Sequence edits in a minibinder against a HEAT-like repeat protein

The binder covered a largely helical face of the PBS lyase HEAT-like repeat protein from unclassified Methanoregulaceae, where exposed hydrophobic side chains lay among charged ones. It was a 90-residue minibinder that engaged this surface through its first two helices and the loop between them. No measurements entered this work; every structure and outcome was predicted.

Target sequence: MMTGHLLGVAEKTSPDIVQSITELGKKGQPAVDFLLLALNDGDKRVRIAAAHALGKIGDSRSVEPLISMLQDRDRDIRFISASALGMIGDPRAIEPLARACIDENCFVRITAKEALTRLSSPVENNSLRFF

Starting binder sequence: SEVEEKVARFLSRIQFNLDEGLVSPEDLLELQDKVEKDPSKEASLKNVRKFARKFERRKPKKMSPEQQKRYNIIKSAIEDLLDELEALPD

Computed backbone of the complex, before any changes:
């Protein structure tokens, strides 16, 4: 159990907790367990930073937690989770993202559509991204 | 609205090309909030121009080649969005 160690690092930089989450995310795979815990933090900014970092890391352990966040009451959380799922590219997100395409919020809808496009044609989309 | 759709597409593409040293997730969400509050062409142009000024103010003096590439992509996306919004009927 390493929760106290990782939380201790985050607390060392508490005035800038979001930056600490972002920097932890740059460590890649070793950060995933802590970032998954951070998805449940009371501070919305921490949850957003963790979701974004998990999306950039791309570890499949993130997929189910991020899918459940597509149903969050907060549209910012729904937006960032759709974006993160698009970055990860795991096909488990296809059906949940398709449901997010009819979200009440237009930013969530359009982000979900873009994420789906990436999941449906990942090789083609990767090529287009670098034009 | 058409304004909201254009801004949403811009925000989504910026999200996939982010460099936190240039644009943070919070910057995107703030612009989203402002456009949702007032999706008129005039207000949205004002808010996108404010976003653009903040982006330029945060430009690092030195950038790695990768950071320069992302800066150019984001800058071009901002310019394209402004052009698209300007072209909309009043």
């Amino acid at each position: 159990m390493m929760t106290g160690h990782l939380l201790g690092v985050a607390e060392k930089t508490s005035p800038d907790i979001v930056q600490s989450i972002t920097e932890l995310g740059k460590k890649g795979q070793p950060a995933v367990d802590f970032l998954l815990l951070a998805l449940n933090d009371g501070d919305k900014r921490v949850r957003i930073a963790a979701a974004h970092a998990l999306g950039k890391i791309g570890d499949s352990r993130s997929v189910e937690p991020l899918i459940s966040m597509l149903q969050d009451r907060d549209r910012d959380i729904r937006f960032i989770s759709a974006s993160a799922l698009g970055m990860i590219g795991d096909p488990r997100a296809i059906e949940p993202l398709a449901r997010a395409c009819i979200d009440e919020n237009c930013f969530v809808r359009i982000t979900a559509k873009e994420a789906l496009t990436r999941l449906s044609s990942p090789v083609e989309n990767n090529s287009l991204r670098f034009f | 609205s058409e304004v909201e759709e254009k801004v949403a597409r811009f925000l989504s593409r910026i999200q996939f090309n982010l460099d936190e040293g240039l644009v943070s997730p919070e910057d995107l969400l703030e612009l989203q909030d402002k456009v949702e509050k007032d999706p008129s062409k005039e207000a949205s142009l004002k808010n996108v121009r404010k976003f653009a000024r903040k982006f330029e103010r945060r430009k690092p003096k030195k950038m790695s080649p990768e950071q320069q590439k992302r800066y150019n992509i984001i800058k071009s996306a901002i310019e394209d969005l402004l052009d698209e919004l300007e072209a909309l009927p009043d």

Each mutant was made from, and compared with, the best design up to that point, called the parent sequence. All edits were in the binder, and target residues are labelled as such.

1. Swapping in L11W, S12K and E20L gave a weaker predicted binder. Leu11 had rested on target Phe107, whereas Trp11 met target His52 and Phe79 and hydrogen-bonded to target Ser83. Lys12 lay against target Glu114, and Leu20 still touched target Thr22. The binder shifted, possibly to accommodate the bulky indole.

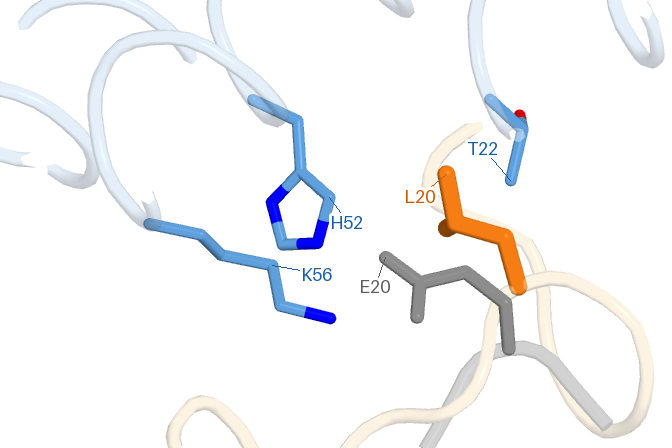
E20L near target Thr22, His52 and Lys56, with the old side chain gray, the new one orange and target residues blue. Dashes in these pictures mark polar contacts in a single prediction; the description keeps to bonds found in a majority of the models.

2. R13L, Q32W, E36Q and K69F rendered the binder far less potent in the prediction. No reliable placement emerged, so the new contacts were unknown. Glu36 had formed a salt bridge with target Arg75, which neutral glutamine could not reproduce.

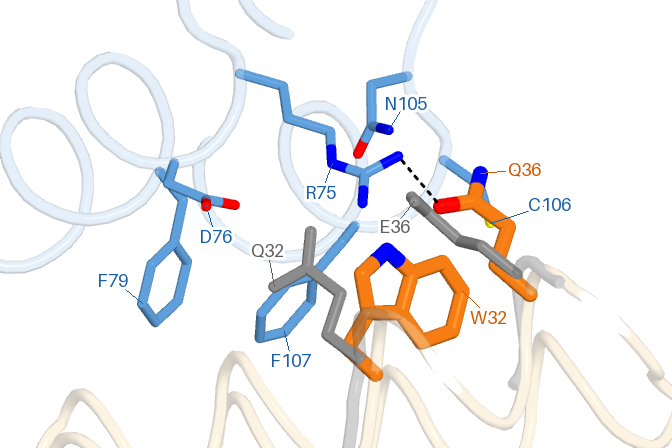
Q32W and E36Q near target Arg75, Asn105 and Phe107.

3. There was reason to expect much weaker binding from S12T, R13Y, L29M and D33Y. Thr12 gained a hydrogen bond to target Thr111, but Tyr33 gave up the salt bridge to target Arg75, and Gln15 lost its hydrogen bond to target Ser83. Leu29 had spanned target Ile48, Asp76 and Phe79; methionine reached only the last.

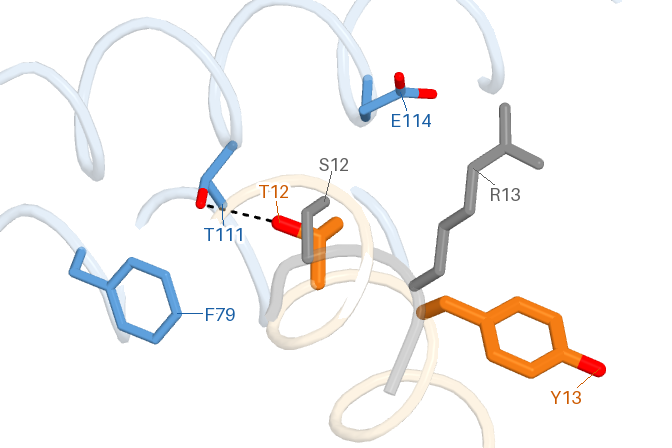
S12T and R13Y with target Phe79, Thr111 and Glu114.

4. Applied to the parent sequence, V7L, R13L, E20Q and D33Y strongly disfavored predicted binding. The complex was too uncertain to interpret, although removing the Asp33 charge opposite target Arg75 may have contributed.

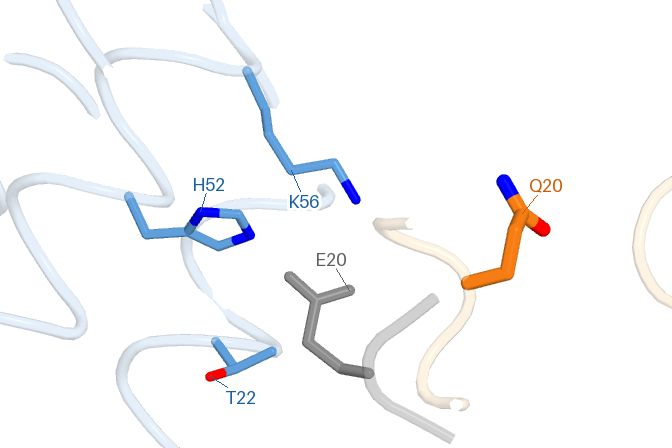
E20Q near target Thr22, His52 and Lys56, with the mutant overlaid on the parent's pose.

5. Introducing S12F, L18S and Q32M produced a stronger predicted binder. Ser12 had only grazed the surface, whereas Phe12 lay against target Glu114 and Ala115. In helix 2, Met32 kept the contact with target Phe107 and added target Arg75 and Phe79. The extra nonpolar packing plausibly outweighed the looser fit of Ser18 against target His52. This mutant became the parent sequence.

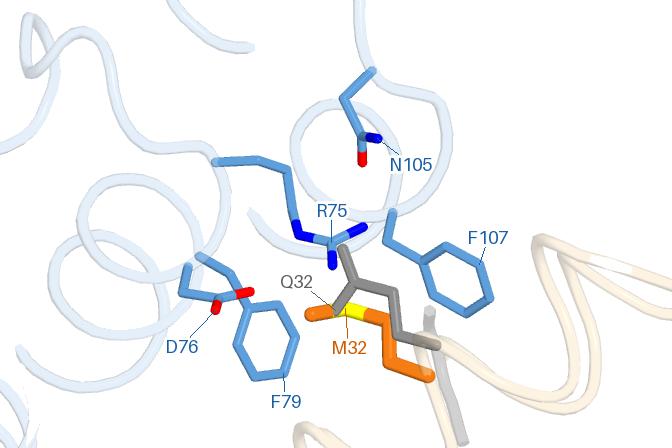
Q32M among target Arg75, Phe79 and Phe107.

6. F12H, L29T and K69F were predicted to make the binder far less potent. His12 no longer reached target Ala115, and Thr29 lost target Ile48 and Phe79, suggesting that these more polar side chains covered the hydrophobic surface poorly. Phe69 made no lasting contact.

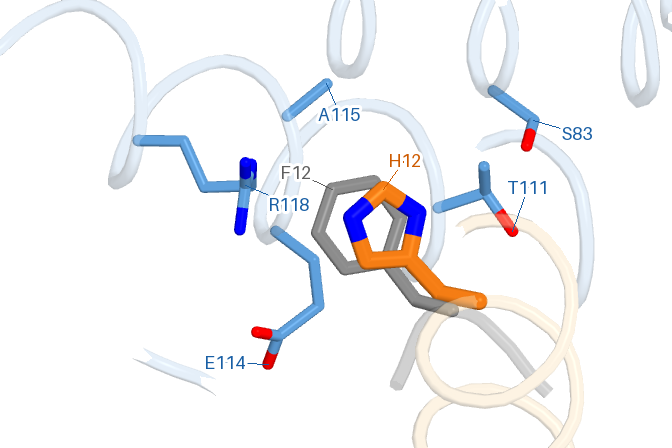
F12H near target Glu114 and Ala115.

7. Much weaker binding was expected with E26T, D33M, E36Q and K69R. Gln36 still hydrogen-bonded to target Asn105, but the salt bridges from Asp33 and Glu36 to target Arg75 both vanished, a likely cause. Positions 26 and 69 had made only glancing contacts.

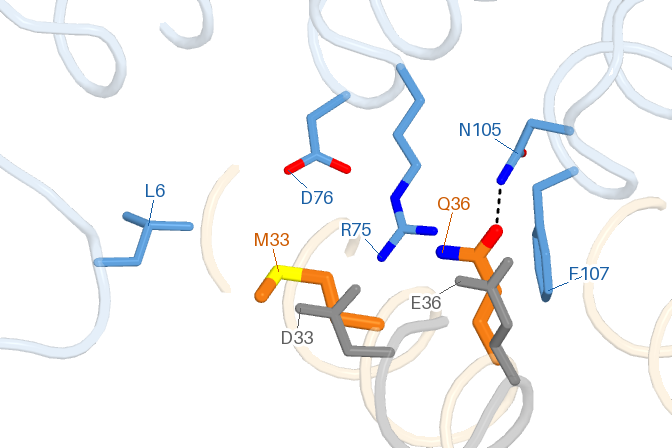
E36Q and D33M near target Arg75, Asp76 and Asn105.

8. Together, E5Y, E26D, L29A and E36P heavily disfavored modelled binding. Ala29 lost the packing that leucine had supplied. Pro36 touched target Phe107 but forfeited the polar bonds to target Arg75 and Asn105, and proline may also have strained the helix. Tyr5 stayed on target Ile110.

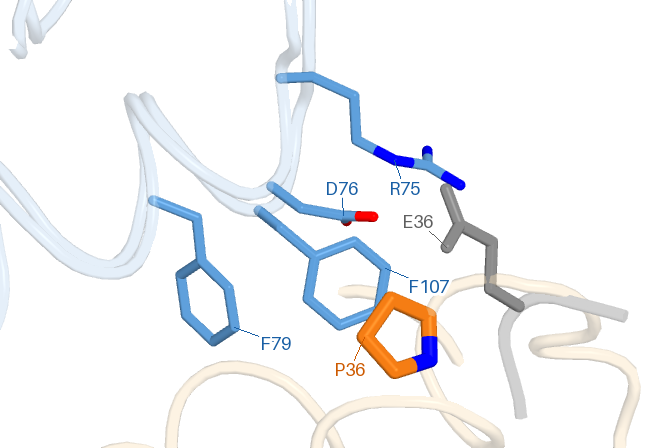
E36P near target Arg75 and Phe107, with the parent overlaid on the mutant's pose.

9. Swapping in L11M, Q15A and D33L left a weaker predicted binder. Met11 preserved the contacts with target Phe79 and Phe107, so the cost probably lay elsewhere. Ala15 lost the hydrogen bond to target Ser83 and scarcely reached target His52 and Met87, while Leu33 could not pair with target Arg75.

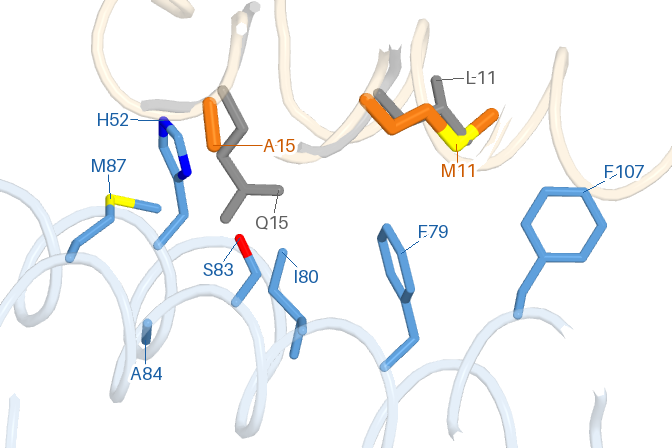
Q15A and L11M among target His52, Phe79, Ser83, Met87 and Phe107.

10. V7L, L29I, E66R and R70M lowered the binder's computed potency. Leu7 remained on target Phe107, but Val35 lost its contact there, and Ile29 missed target Phe79, perhaps because it branches closer to the backbone than leucine. Arg9 also came near the like charge of target Lys113. Neither helix 4 edit made steady contact.

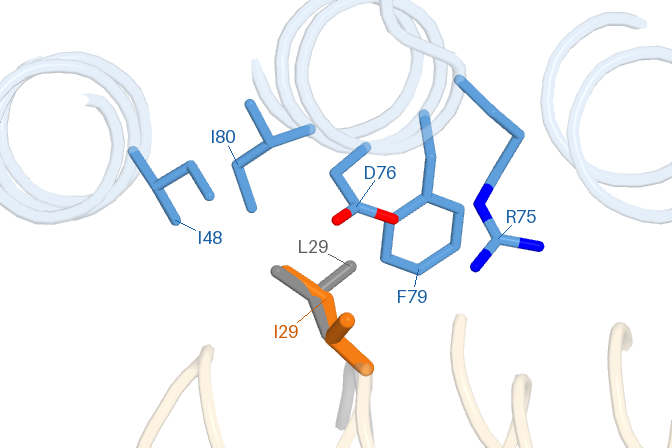
L29I near target Ile48, Asp76 and Phe79.

11. There was reason to expect stronger binding from F16E, S18L, G21A and S64T. In the loop, Phe16 had leaned on target Met87 and Arg118; glutamate kept the first contact and formed a salt bridge with the arginine. The restored Leu18 rested on target His52 and made a backbone hydrogen bond with target Lys56. Either edit could explain the gain, while Ala21 and Thr64 stayed off the interface. All four edits passed into the parent sequence.

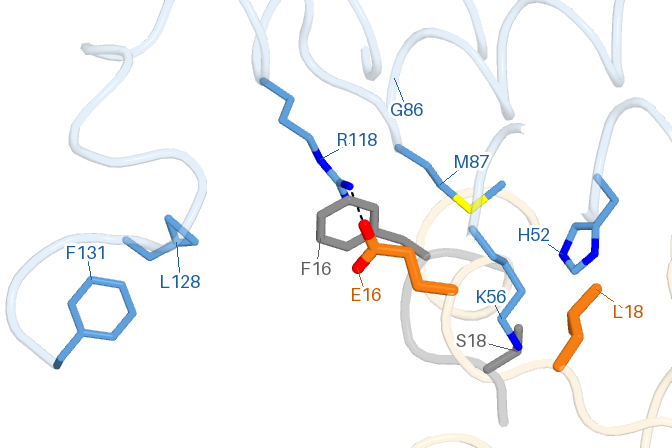
F16E and S18L near target His52, Lys56, Met87 and Arg118.

12. Applied to this parent sequence, E5F, V7A and E36A strongly disfavored predicted binding. Phe5 and Ala7 kept their partners, target Ile110 and Phe107. Ala36 traded the bonds to target Arg75 and Asn105 for contact with target Phe107, apparently a poor exchange.

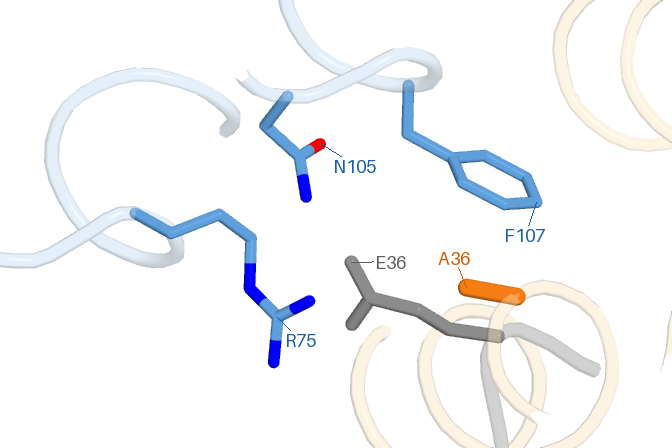
E36A near target Arg75, Asn105 and Phe107.

13. Introducing E4D, Q15V, M32R and R70Y gave a far weaker predicted binder. Arg32 formed a salt bridge with target Asp76, but it left target Phe79 and placed a positive charge beside target Arg75, which probably repelled it. Val15 touched target Ser83 instead of target Met87, and Asp4 kept the earlier contacts.

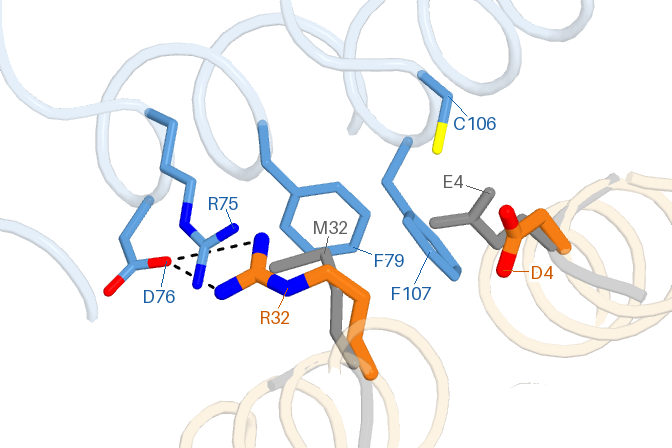
M32R and E4D with target Arg75, Asp76, Phe79 and Phe107.

14. R9M, E26D and E36Y rendered the modelled binder much less potent. Met9 lost the salt bridge to target Glu114, and the shorter Asp26 only brushed target Arg45. Tyr36 lay on target Cys106 and Phe107 instead of bonding to target Arg75 and Asn105. Packing seemed unable to replace the charge pairs.

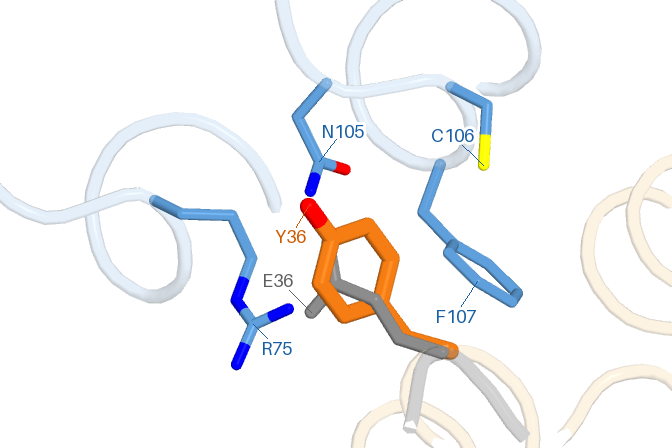
E36Y near target Arg75, Asn105, Cys106 and Phe107.

15. Binding was expected to weaken sharply with F12M, E16Y, E26S and V35I. Tyr16 still touched target Arg118, but without the salt bridge, and Ser26 lost target Arg45. Met12 exchanged target Ala115 for target Thr111, while Ile35 stayed on target Phe107. Removing two acids that faced arginines may have mattered most.

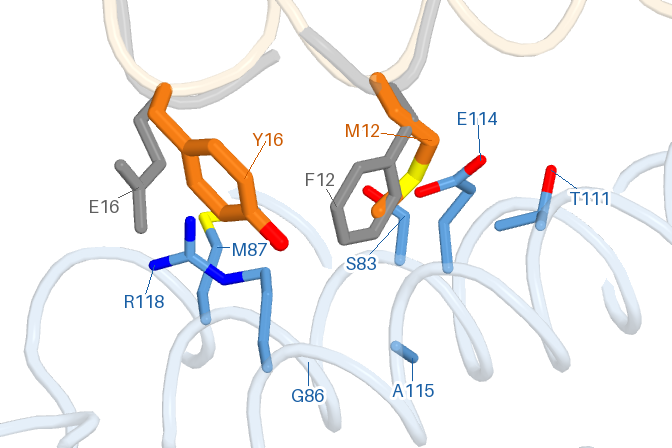
F12M and E16Y near target Met87, Thr111, Glu114 and Arg118.

16. In combination, Q15A, E20R, L29Y and M32F greatly disfavored computed binding. The binder could not be placed with confidence, so no contacts explained the result. Leu29 and Met32 had shared target Phe79, where two aromatic rings may have been too crowded.

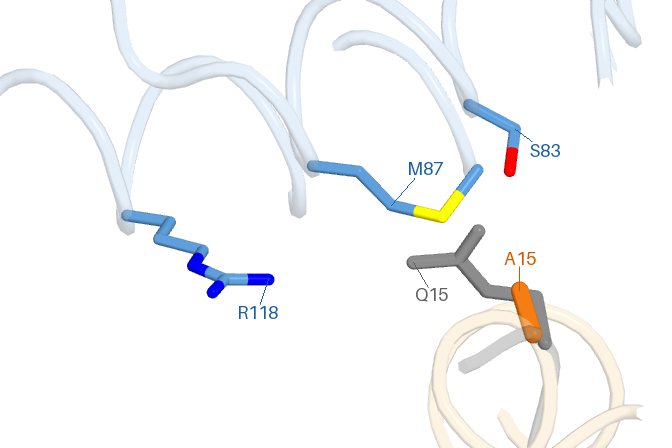
Q15A with target Ser83, Met87 and Arg118.

Mutant 11 was the best design, with a confidently modelled interface and far better predicted binding than the start. Its net edits were S12F, F16E, G21A, Q32M and S64T.

Final binder sequence: SEVEEKVARFLFRIQENLDEALVSPEDLLELMDKVEKDPSKEASLKNVRKFARKFERRKPKKMTPEQQKRYNIIKSAIEDLLDELEALPD

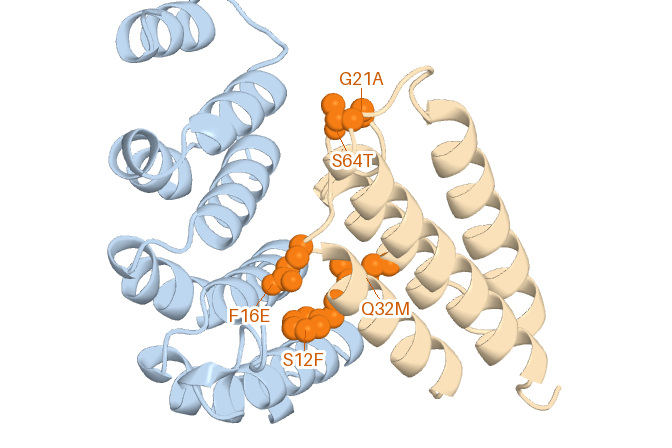
The final complex, with the target pale blue, the binder pale orange and side chains that differ from the start as orange spheres.

Because every mutant combined several edits, preferences at single positions remained inferences. The predictions favored a nonpolar center, with binder Val7, Ala8, Leu11, Leu29, Met32 and Val35 covering the patch around target Phe79 and Phe107, and an aromatic Phe12 reaching target Ala115. Around it they favored complementary charges: Asp33 and Glu36 for target Arg75, Glu16 for target Arg118, and Arg9 for target Glu114. Polar Gln15 and nonpolar Leu18 suited the surface near target His52. The predictions went against mutants that removed those salt bridges, shortened Gln15, changed the size or shape of Leu29, or set a positive charge beside target Arg75.